A protein surface that mixes carboxylates with nonpolar side chains poses a chemical problem. Its charged groups are well solvated, so a binder that covers them must replace the water with suitable partners while also fitting the greasy patches in between. Here the surface belongs to a DUF5615 family PIN-like protein from Bacteroidota, possibly one domain of it, and the binder is an antibody Fv. All structures and binding outcomes below are a model's predictions, not measurements.

The target sequence is: MKFLANENFPLKSFRILQDKGYDIKHIGLELPSVTDEEVMAFAIEEGRAIITFDSDYGELVYKHGYKPPGVIYLRWK

The starting antibody is: VH: QVQLQQSGPELVKPGASVKMSCKASGYTFTDDNIGWVKQRTGQGLEWIGEIKPENGDTYYNEKFKDKATLTADKSSNTAYMQLSSLTSEDSAVYFCARLNKGLRFALDYWGQGTTVTVSS VL: DIELTQSPASLSASVGETVTITCRASGNIFSFLAWYQQKQGKSPQLLVYKASNLADGVPSRFSGSGSGTQYSLKINSLQPEDFGSYYCQHTIGSRARTFGGGTKLEIK

Co-folded model of the target and the binder:
Amino acid sequence: MKFLANENFPLKSFRILQDKGYDIKHIGLELPSVTDEEVMAFAIEEGRAIITFDSDYGELVYKHGYKPPGVIYLRWK
Amino acid sequence: QVQLQQSGPELVKPGASVKMSCKASGYTFTDDNIGWVKQRTGQGLEWIGEIKPENGDTYYNEKFKDKATLTADKSSNTAYMQLSSLTSEDSAVYFCARLNKGLRFALDYWGQGTTVTVSS
Amino acid sequence: DIELTQSPASLSASVGETVTITCRASGNIFSFLAWYQQKQGKSPQLLVYKASNLADGVPSRFSGSGSGTQYSLKINSLQPEDFGSYYCQHTIGSRARTFGGGTKLEIK
């Protein structure tokens, strides 16, 4: 499965996942000043599940009818 | 002022290879990607592919992945395209252009083009 | 790969008229669309990026619009210097960033 970390995803966590062999990109390294809608569009076009700590991405999918491969919301225990 | 200066015209024989250059100035070379576009005489524009000068990553149009090889040299601010196994179908003008990330990958500055003529 | 169908292939119009060129994508490109003008024997020049934003120095008589799979370039009050060819290009993702087939604009 391919992944896309959102702009606020910690770069250290991104590098750890990358080092473990996941096919992951970080949107902040791909596009400057990205919007949530652009993150969604990029994820859909590249076939990447969004990985984020930001719960707003679920609402964005509903509101705009975007269909990314998935949204993985990480939570702090 | 952003400028992309391309190498001069090439006259080559079928089956040979050619390597052309695109020297960038007026901006930080590693900030944006370099794209390559083909145009045959009287025809439209074809996307070939792009290179990220920062790390050398390349992305090709599937049609060109066995035809074109893209490289970049950060020390000279120069991108290169090599075309292999040339045929008459490769006779065209080849443009390099800056893929501006802030403009969502629009090609905002273009080189003057390199004309390749493949003759038997 | 997303294909772009540009229409019309050629267009004749008089100075002062308003013309519209269309670009249809085979799949959603989320407004990652650029428009270029190319005059005979010259390199293309950027007109519009992200479907509707004018590039620096482009006259306000040019405008881009659209979303999803349907996009347009409009030229109000056509001028003699607007003669040439026009191309759309989708720019989403890192896959092939294909061009439309082009529109040749001729002034009557």

Antibody residues are marked HC (heavy chain) or LC (light chain) and numbered sequentially along each chain; residues with no chain label belong to the target.

At the start, the light chain lies against a target helix. LC Phe30 rests on Ala41 and Tyr66, LC Phe32 on Glu38, and LC Ile92 on Ala41 and Glu45. LC Lys50 forms a salt bridge with Glu38, LC Arg95 forms one with Glu45, and LC Ser94 hydrogen-bonds to Glu46. From CDR-H3, HC Arg104 and HC Phe105 reach Leu31 in a neighbouring loop, while HC Lys52 pairs with Glu30. This design is the current lead, and each round is built on and compared with whichever design holds that place.

Round 1 makes LC Ile92→Val + LC Arg95→Phe in CDR-L3. By the model, the variant is less likely to bind, and it has no reliable pose. Valine offers less surface than the isoleucine that covers Ala41 and Glu45, and phenylalanine cannot reproduce the arginine's salt bridge to Glu45. Either loss could be responsible.

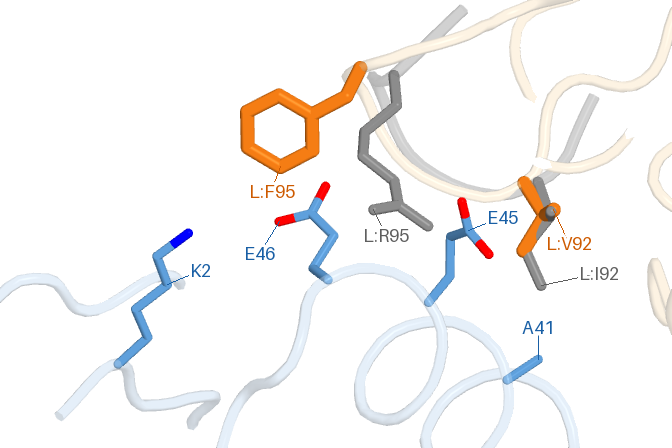
LC Ile92→Val + LC Arg95→Phe near Lys2, Ala41, Glu45 and Glu46, with old side chains in gray, new ones in orange and target residues in blue. Here and below, any dashes link polar atoms that lie close in one sampled model; only those that persist from model to model count as bonds in the text.

Round 2 tries HC Arg104→Tyr + HC Phe105→Glu, and the predicted likelihood of binding is about unchanged. The antibody, however, docks differently. HC Arg104 had bridged to Glu38 and hydrogen-bonded to the backbone of Pro32 and Ser33, whereas the tyrosine lies on Ile44. HC Glu105 sits against His64, close to the like charge of Glu37. A tie in another pose says little about the original contacts, and the starting design stays.

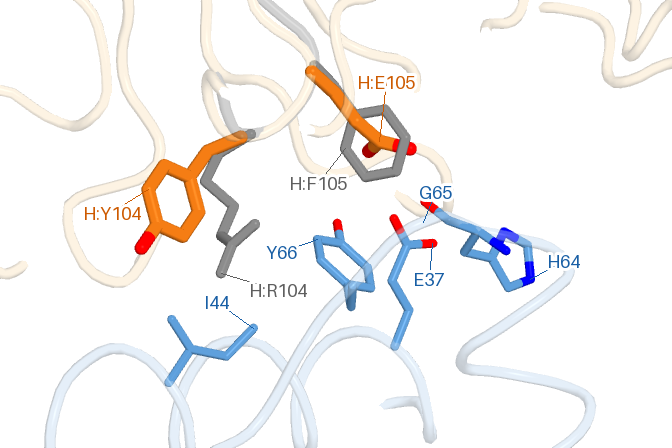
HC Arg104→Tyr + HC Phe105→Glu, with the old binder laid onto the new pose, beside Glu37, Ile44, His64, Gly65 and Tyr66.

In round 3, HC Phe105→Met + LC Lys50→Ile gives an antibody that the model finds less likely to bind and cannot place with confidence. A flexible chain replaces the ring on Leu31, and CDR-L2 gives up the charge that pairs with Glu38. Both are plausible costs, and neither replacement is kept.

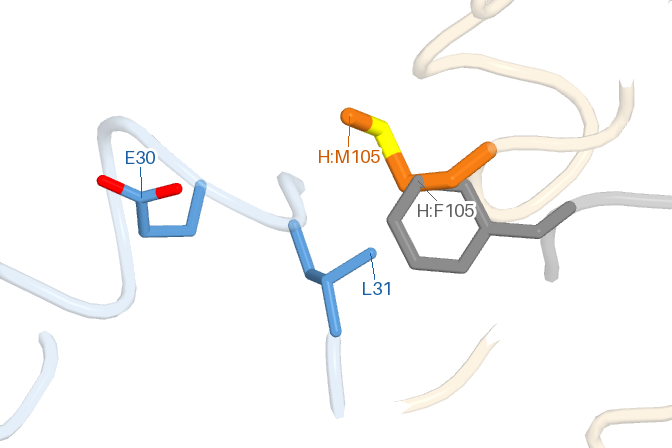
HC Phe105→Met beside Glu30 and Leu31.

Round 4 introduces HC Gly102→Val + LC Ile92→Leu. The model makes this design far more likely to bind. Leucine, which branches one carbon farther out than isoleucine, keeps Ala41 and Glu45 and also reaches Phe42, suggesting a better fit to the helix. HC Val102 only grazes Pro32, as the glycine did, so contacts do not explain any part it plays. LC Lys50 now also leans on Glu38, while the hydrogen bonds from LC Ser94 to Glu46 and from LC Arg95 to the Glu45 backbone disappear. Both replacements enter the current lead, their separate shares unknown.

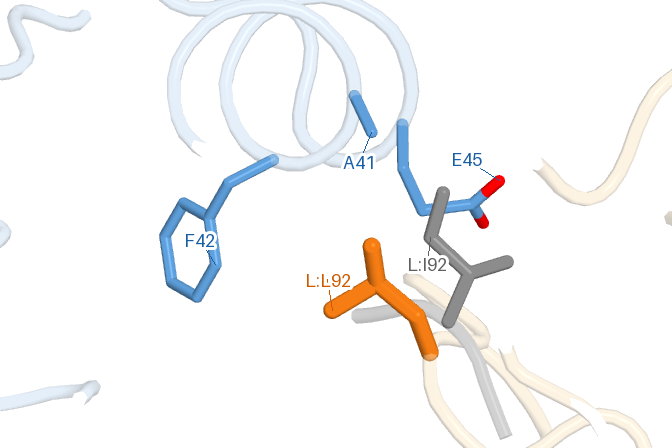
LC Ile92→Leu beside Ala41, Phe42 and Glu45.

With LC Leu92→Ser + LC Gly93→Glu, round 5 is far less likely to bind, by the model, and no dependable pose emerges. Serine is too small and polar to cover Ala41 and Phe42 as leucine does. The glutamate, meanwhile, puts a negative charge where glycine lay just within reach of Glu45, probably inviting repulsion.

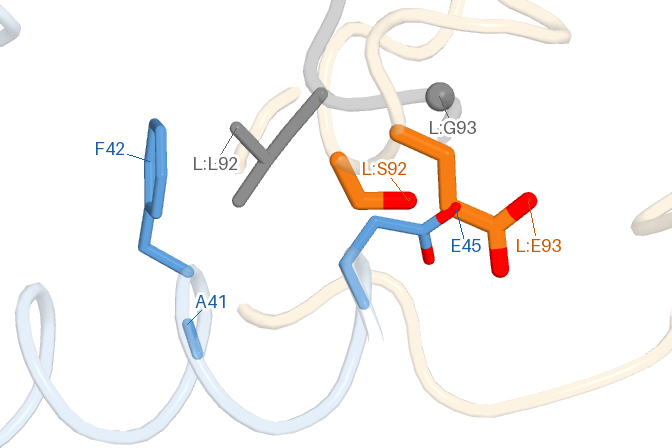
LC Leu92→Ser + LC Gly93→Glu, laid onto the earlier design's pose, near Ala41, Phe42 and Glu45.

Round 6 tests HC Asn55→Arg + LC Asn28→Lys, and binding becomes more likely in the model. Neither asparagine had a steady contact, and LC Lys28 has none either. The long HC Arg55, in CDR-H2, reaches another helix, where it forms a salt bridge with Asp19 and both lies against and hydrogen-bonds to Gln18, despite the nearby positive charge of Arg15. HC Tyr59 also settles on Lys25 and HC Phe105 on Glu30, while LC Phe30 leaves Tyr66. The arginine is the likelier contributor, though it is not tested alone. This variant becomes the current lead.

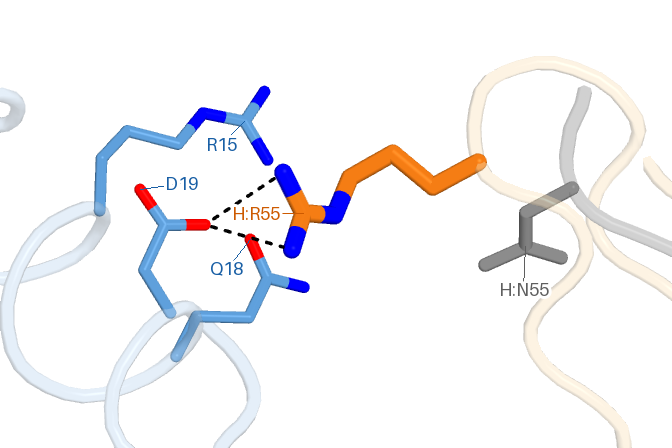
HC Asn55→Arg with Arg15, Gln18 and Asp19.

Round 7 makes HC Arg55→Asn + HC Asp57→Asn, which the model judges less likely to bind. The links to Gln18 and Asp19 vanish, as does the faint touch of HC Asp57 on Gln18. The salt bridges from HC Lys52 to Glu30 and from LC Arg95 to Asp23 go too. This fits a useful role for HC Arg55, although the second replacement clouds the comparison.

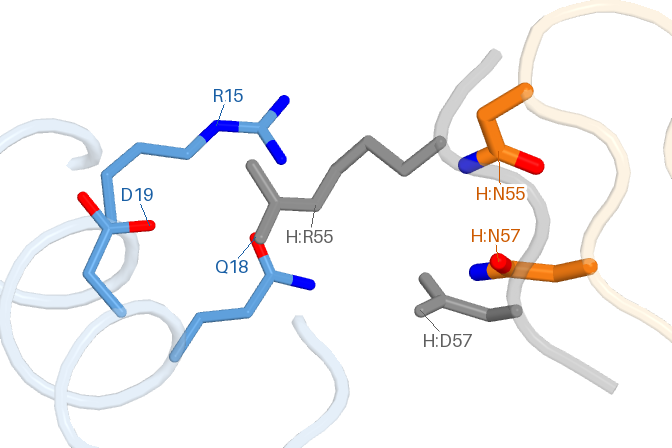
HC Arg55→Asn + HC Asp57→Asn near Arg15, Gln18 and Asp19.

HC Val102→Ala + LC Lys50→Gly follows in round 8. The modelled chance of binding falls sharply, and the pose becomes uncertain. As in round 3, Glu38 is deprived of its lysine partner. HC Val102 has little contact to lose, though trimming it could alter the shape of CDR-H3.

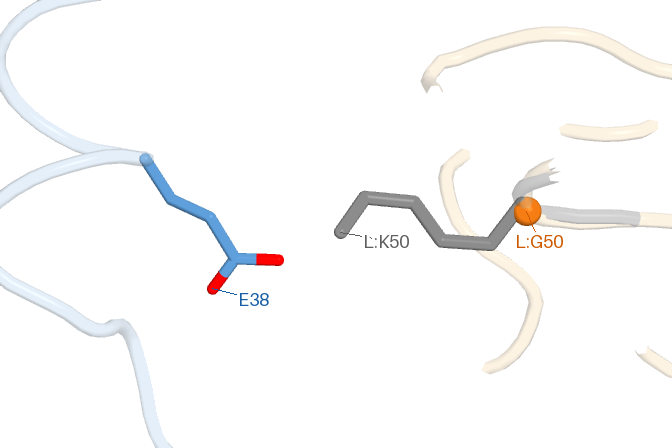
LC Lys50→Gly, laid onto the earlier design's pose, beside Glu38.

Round 9 pairs HC Tyr59→Asn + LC Leu92→Met, and the model rates the result far less likely to bind. Asparagine abandons the tyrosine's contact with Lys25. Methionine retains Phe42 and Glu45 but misses Ala41, hinting that shape matters here as well as hydrophobicity. The losses spread, with LC Phe30 leaving Glu37, LC Phe32 leaving Glu38 and LC Ser94 dropping a hydrogen bond to Lys25.

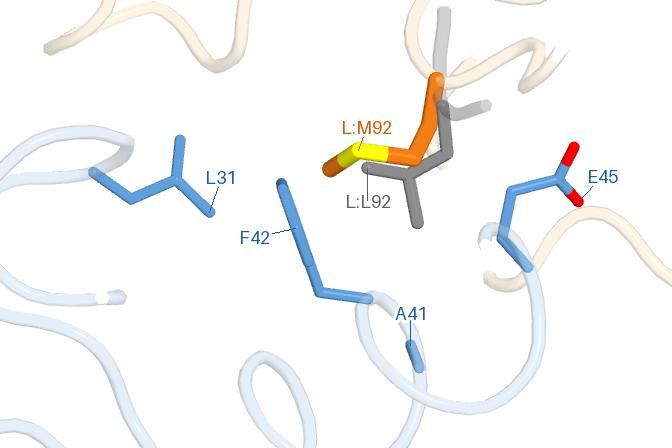
LC Leu92→Met among Leu31, Ala41, Phe42 and Glu45.

In round 10, HC Arg104→Lys + HC Phe105→Gly leaves the antibody much less likely to bind, by the model. Lysine keeps a hydrogen bond to the Pro32 backbone and touches Val34, but it loses Leu31, Ser33 and the salt bridge to Glu38. Arginine's broad guanidinium can serve several acceptors at once, so conserving charge need not conserve function. Glycine also vacates the ring's place on Glu30, Leu31 and Phe42.

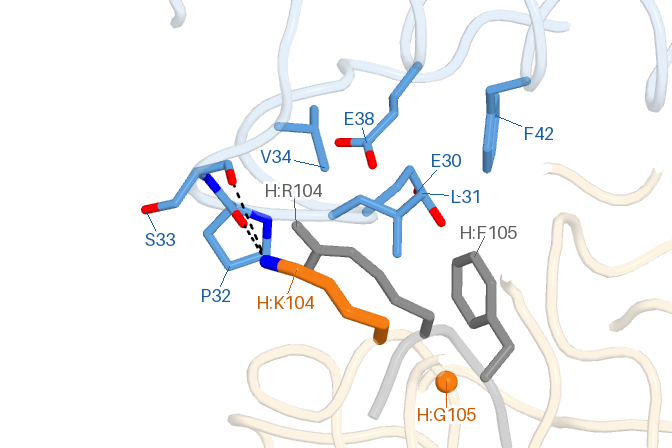
HC Arg104→Lys + HC Phe105→Gly with Glu30, Leu31, Pro32, Ser33, Val34, Glu38 and Phe42.

Round 11 brings HC Lys52→Tyr + HC Arg55→Tyr, and predicted binding is far less likely. HC Tyr52 finds no steady partner, and HC Tyr55 merely rests on Arg15. The like-charge encounters with Lys25 and Arg15 are gone, but so are the salt bridges to Glu30 and Asp19, along with that from LC Arg95 to Asp23. The bridges appear to be worth more than the relief from repulsion.

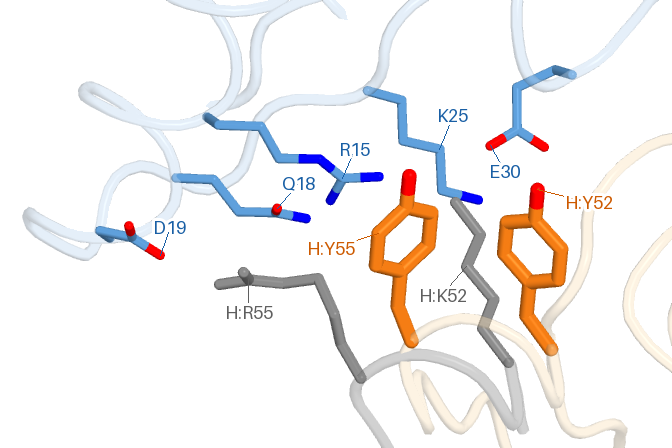
HC Lys52→Tyr + HC Arg55→Tyr near Arg15, Gln18, Asp19, Lys25 and Glu30.

For round 12 the replacements are HC Phe105→Asp + LC Leu92→Ser. The model considers binding far less likely and settles on no clear pose. Together the original side chains cover Leu31, Ala41 and Phe42, which short polar groups are ill suited to do. In the current lead's pose, the aspartate would also lie near the like charge of Glu30.

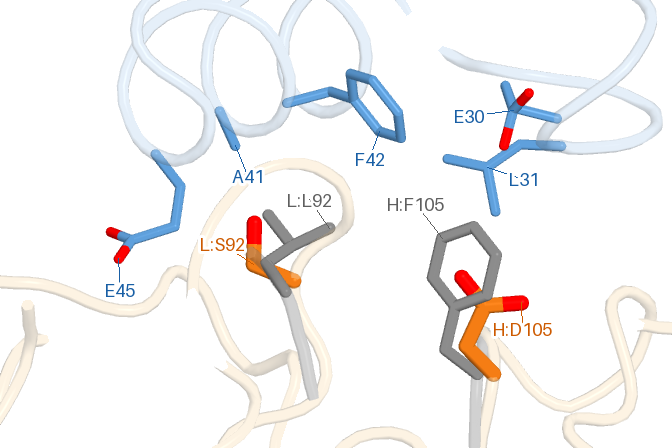
HC Phe105→Asp + LC Leu92→Ser, laid onto the earlier design's pose, with Glu30, Leu31, Ala41, Phe42 and Glu45.

Round 13 examines HC Val102→Ser + LC Phe32→His. This antibody is far less likely to bind, according to the model, and its placement is unresolved. LC Phe32 spans Leu31, Glu38 and Ala41, where a smaller, more polar imidazole may fit poorly. As in round 8, any cost of losing HC Val102 cannot be separated from that of the other replacement.

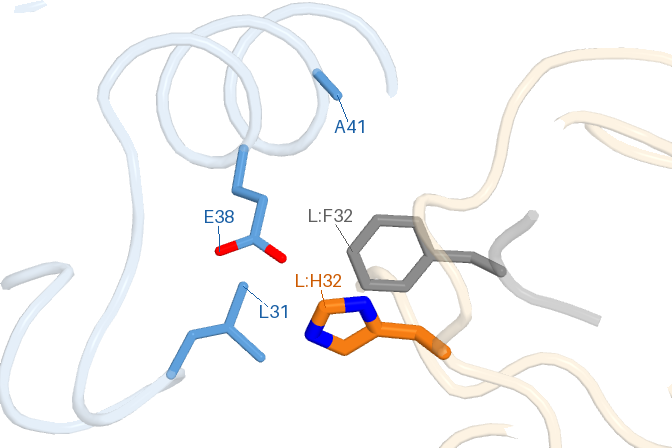
LC Phe32→His beside Leu31, Glu38 and Ala41.

Round 14 combines HC Phe105→Tyr + LC Gly93→Asn, yielding a design more likely to bind, by the model. Tyrosine preserves the ring's contacts with Glu30, Leu31 and Phe42 and adds hydrogen bonds to the side chain and backbone of Glu30. Where glycine only brushed the helix, the neutral LC Asn93 hydrogen-bonds to the Glu45 backbone and lies against Glu46. LC His90 gains a hydrogen bond to Glu45, and LC Phe30 trades Glu37 for Glu45. Each replacement adds polar contacts, so either may help, and both join the current lead.

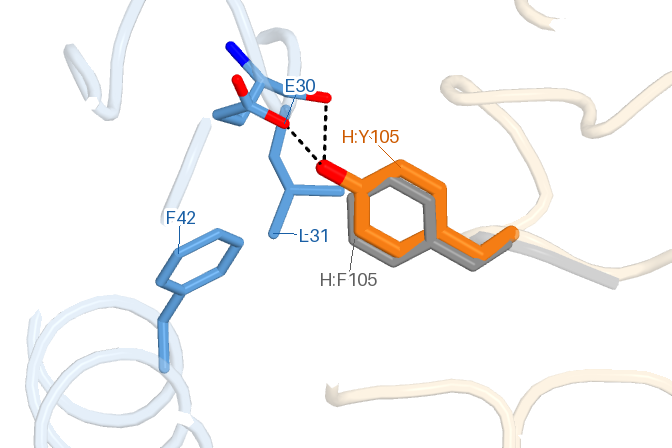
HC Phe105→Tyr with Glu30, Leu31 and Phe42.

Round 15 makes HC Arg55→Tyr + HC Tyr105→Trp, and the model finds it less likely to bind. Tryptophan covers the same residues as tyrosine but makes no hydrogen bond to Glu30. HC Tyr55 again exchanges Gln18 and Asp19 for contact with Arg15, and HC Asp57 loses a hydrogen bond to Gln18. Ring contact alone seems not to repay the missing polar interactions.

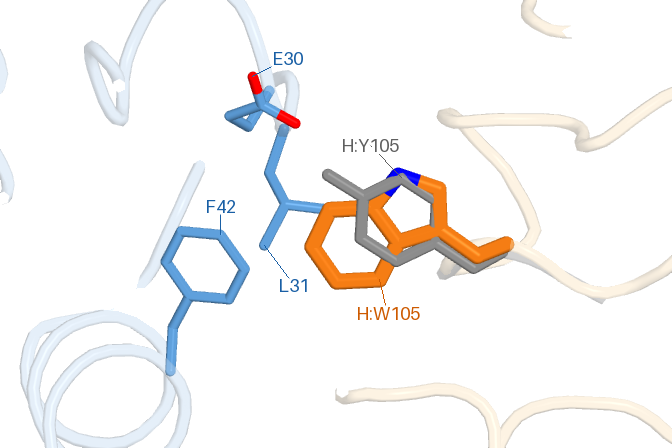
HC Tyr105→Trp with Glu30, Leu31 and Phe42.

In round 16, HC Asp57→Arg + LC Leu92→Val makes binding far less likely in the model, with no trustworthy pose. The arginine replaces a hydrogen-bond partner of Gln18 and adds positive charge to a loop already close to Arg15. Valine is probably too short to span Ala41, Phe42 and Glu45.

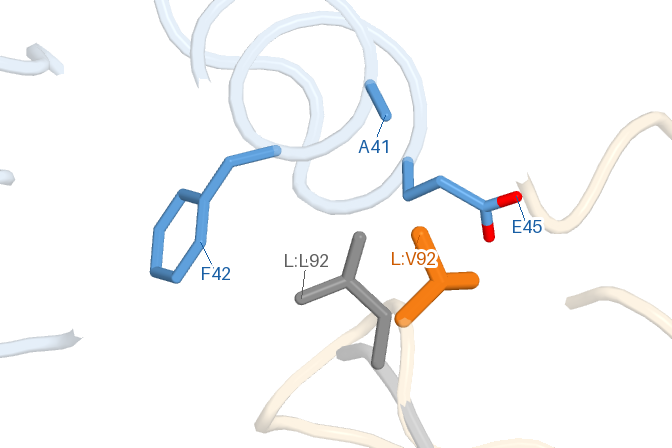
LC Leu92→Val, laid onto the earlier design's pose, beside Ala41, Phe42 and Glu45.

The best design overall comes from round 14 and carries HC Asn55→Arg + HC Gly102→Val + HC Phe105→Tyr + LC Asn28→Lys + LC Ile92→Leu + LC Gly93→Asn. By the model it is far more likely to bind than the starting antibody, although confidence in its interface is only moderate.

Its sequence is: VH: QVQLQQSGPELVKPGASVKMSCKASGYTFTDDNIGWVKQRTGQGLEWIGEIKPERGDTYYNEKFKDKATLTADKSSNTAYMQLSSLTSEDSAVYFCARLNKVLRYALDYWGQGTTVTVSS VL: DIELTQSPASLSASVGETVTITCRASGKIFSFLAWYQQKQGKSPQLLVYKASNLADGVPSRFSGSGSGTQYSLKINSLQPEDFGSYYCQHTLNSRARTFGGGTKLEIK

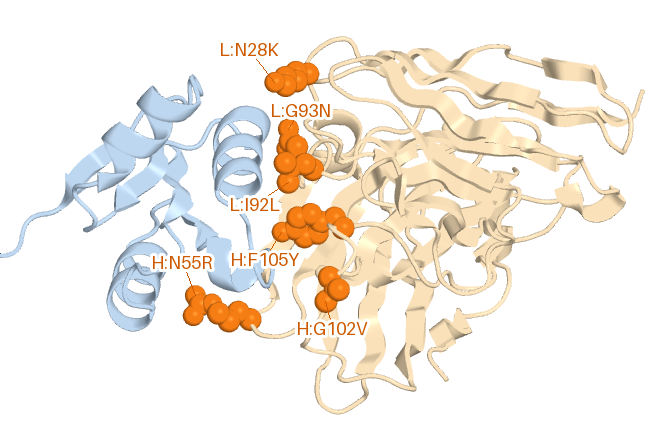
The whole final complex, with the target in pale blue, the binder in pale orange and the side chains that differ from the start as orange spheres.

Because the replacements come in pairs, what this target wants at each position remains an inference. The predictions favor a nonpolar core over Leu31, Ala41 and Phe42, made of leucine at LC 92, phenylalanine at LC 32 and tyrosine at HC 105, whose hydroxyl can also engage Glu30. Around it they favor positive side chains facing acids: HC Arg104 and LC Lys50 at Glu38, HC Lys52 at Glu30, and HC Arg55 at Asp19. Asparagine at LC 93 suits the backbone of Glu45, while HC Asp57 and HC Tyr59 supply partners for Gln18 and Lys25. Valine at HC 102 accompanies the better designs for reasons the contacts do not show.

The predictions argue against shrinking the core side chains or swapping them for small polar ones, placing a carboxylate beside Glu45, and giving up a salt bridge merely to escape a nearby like charge. They also counsel caution with conservative replacements, since methionine for leucine or lysine for arginine keeps the general chemistry but loses some of the modelled contacts.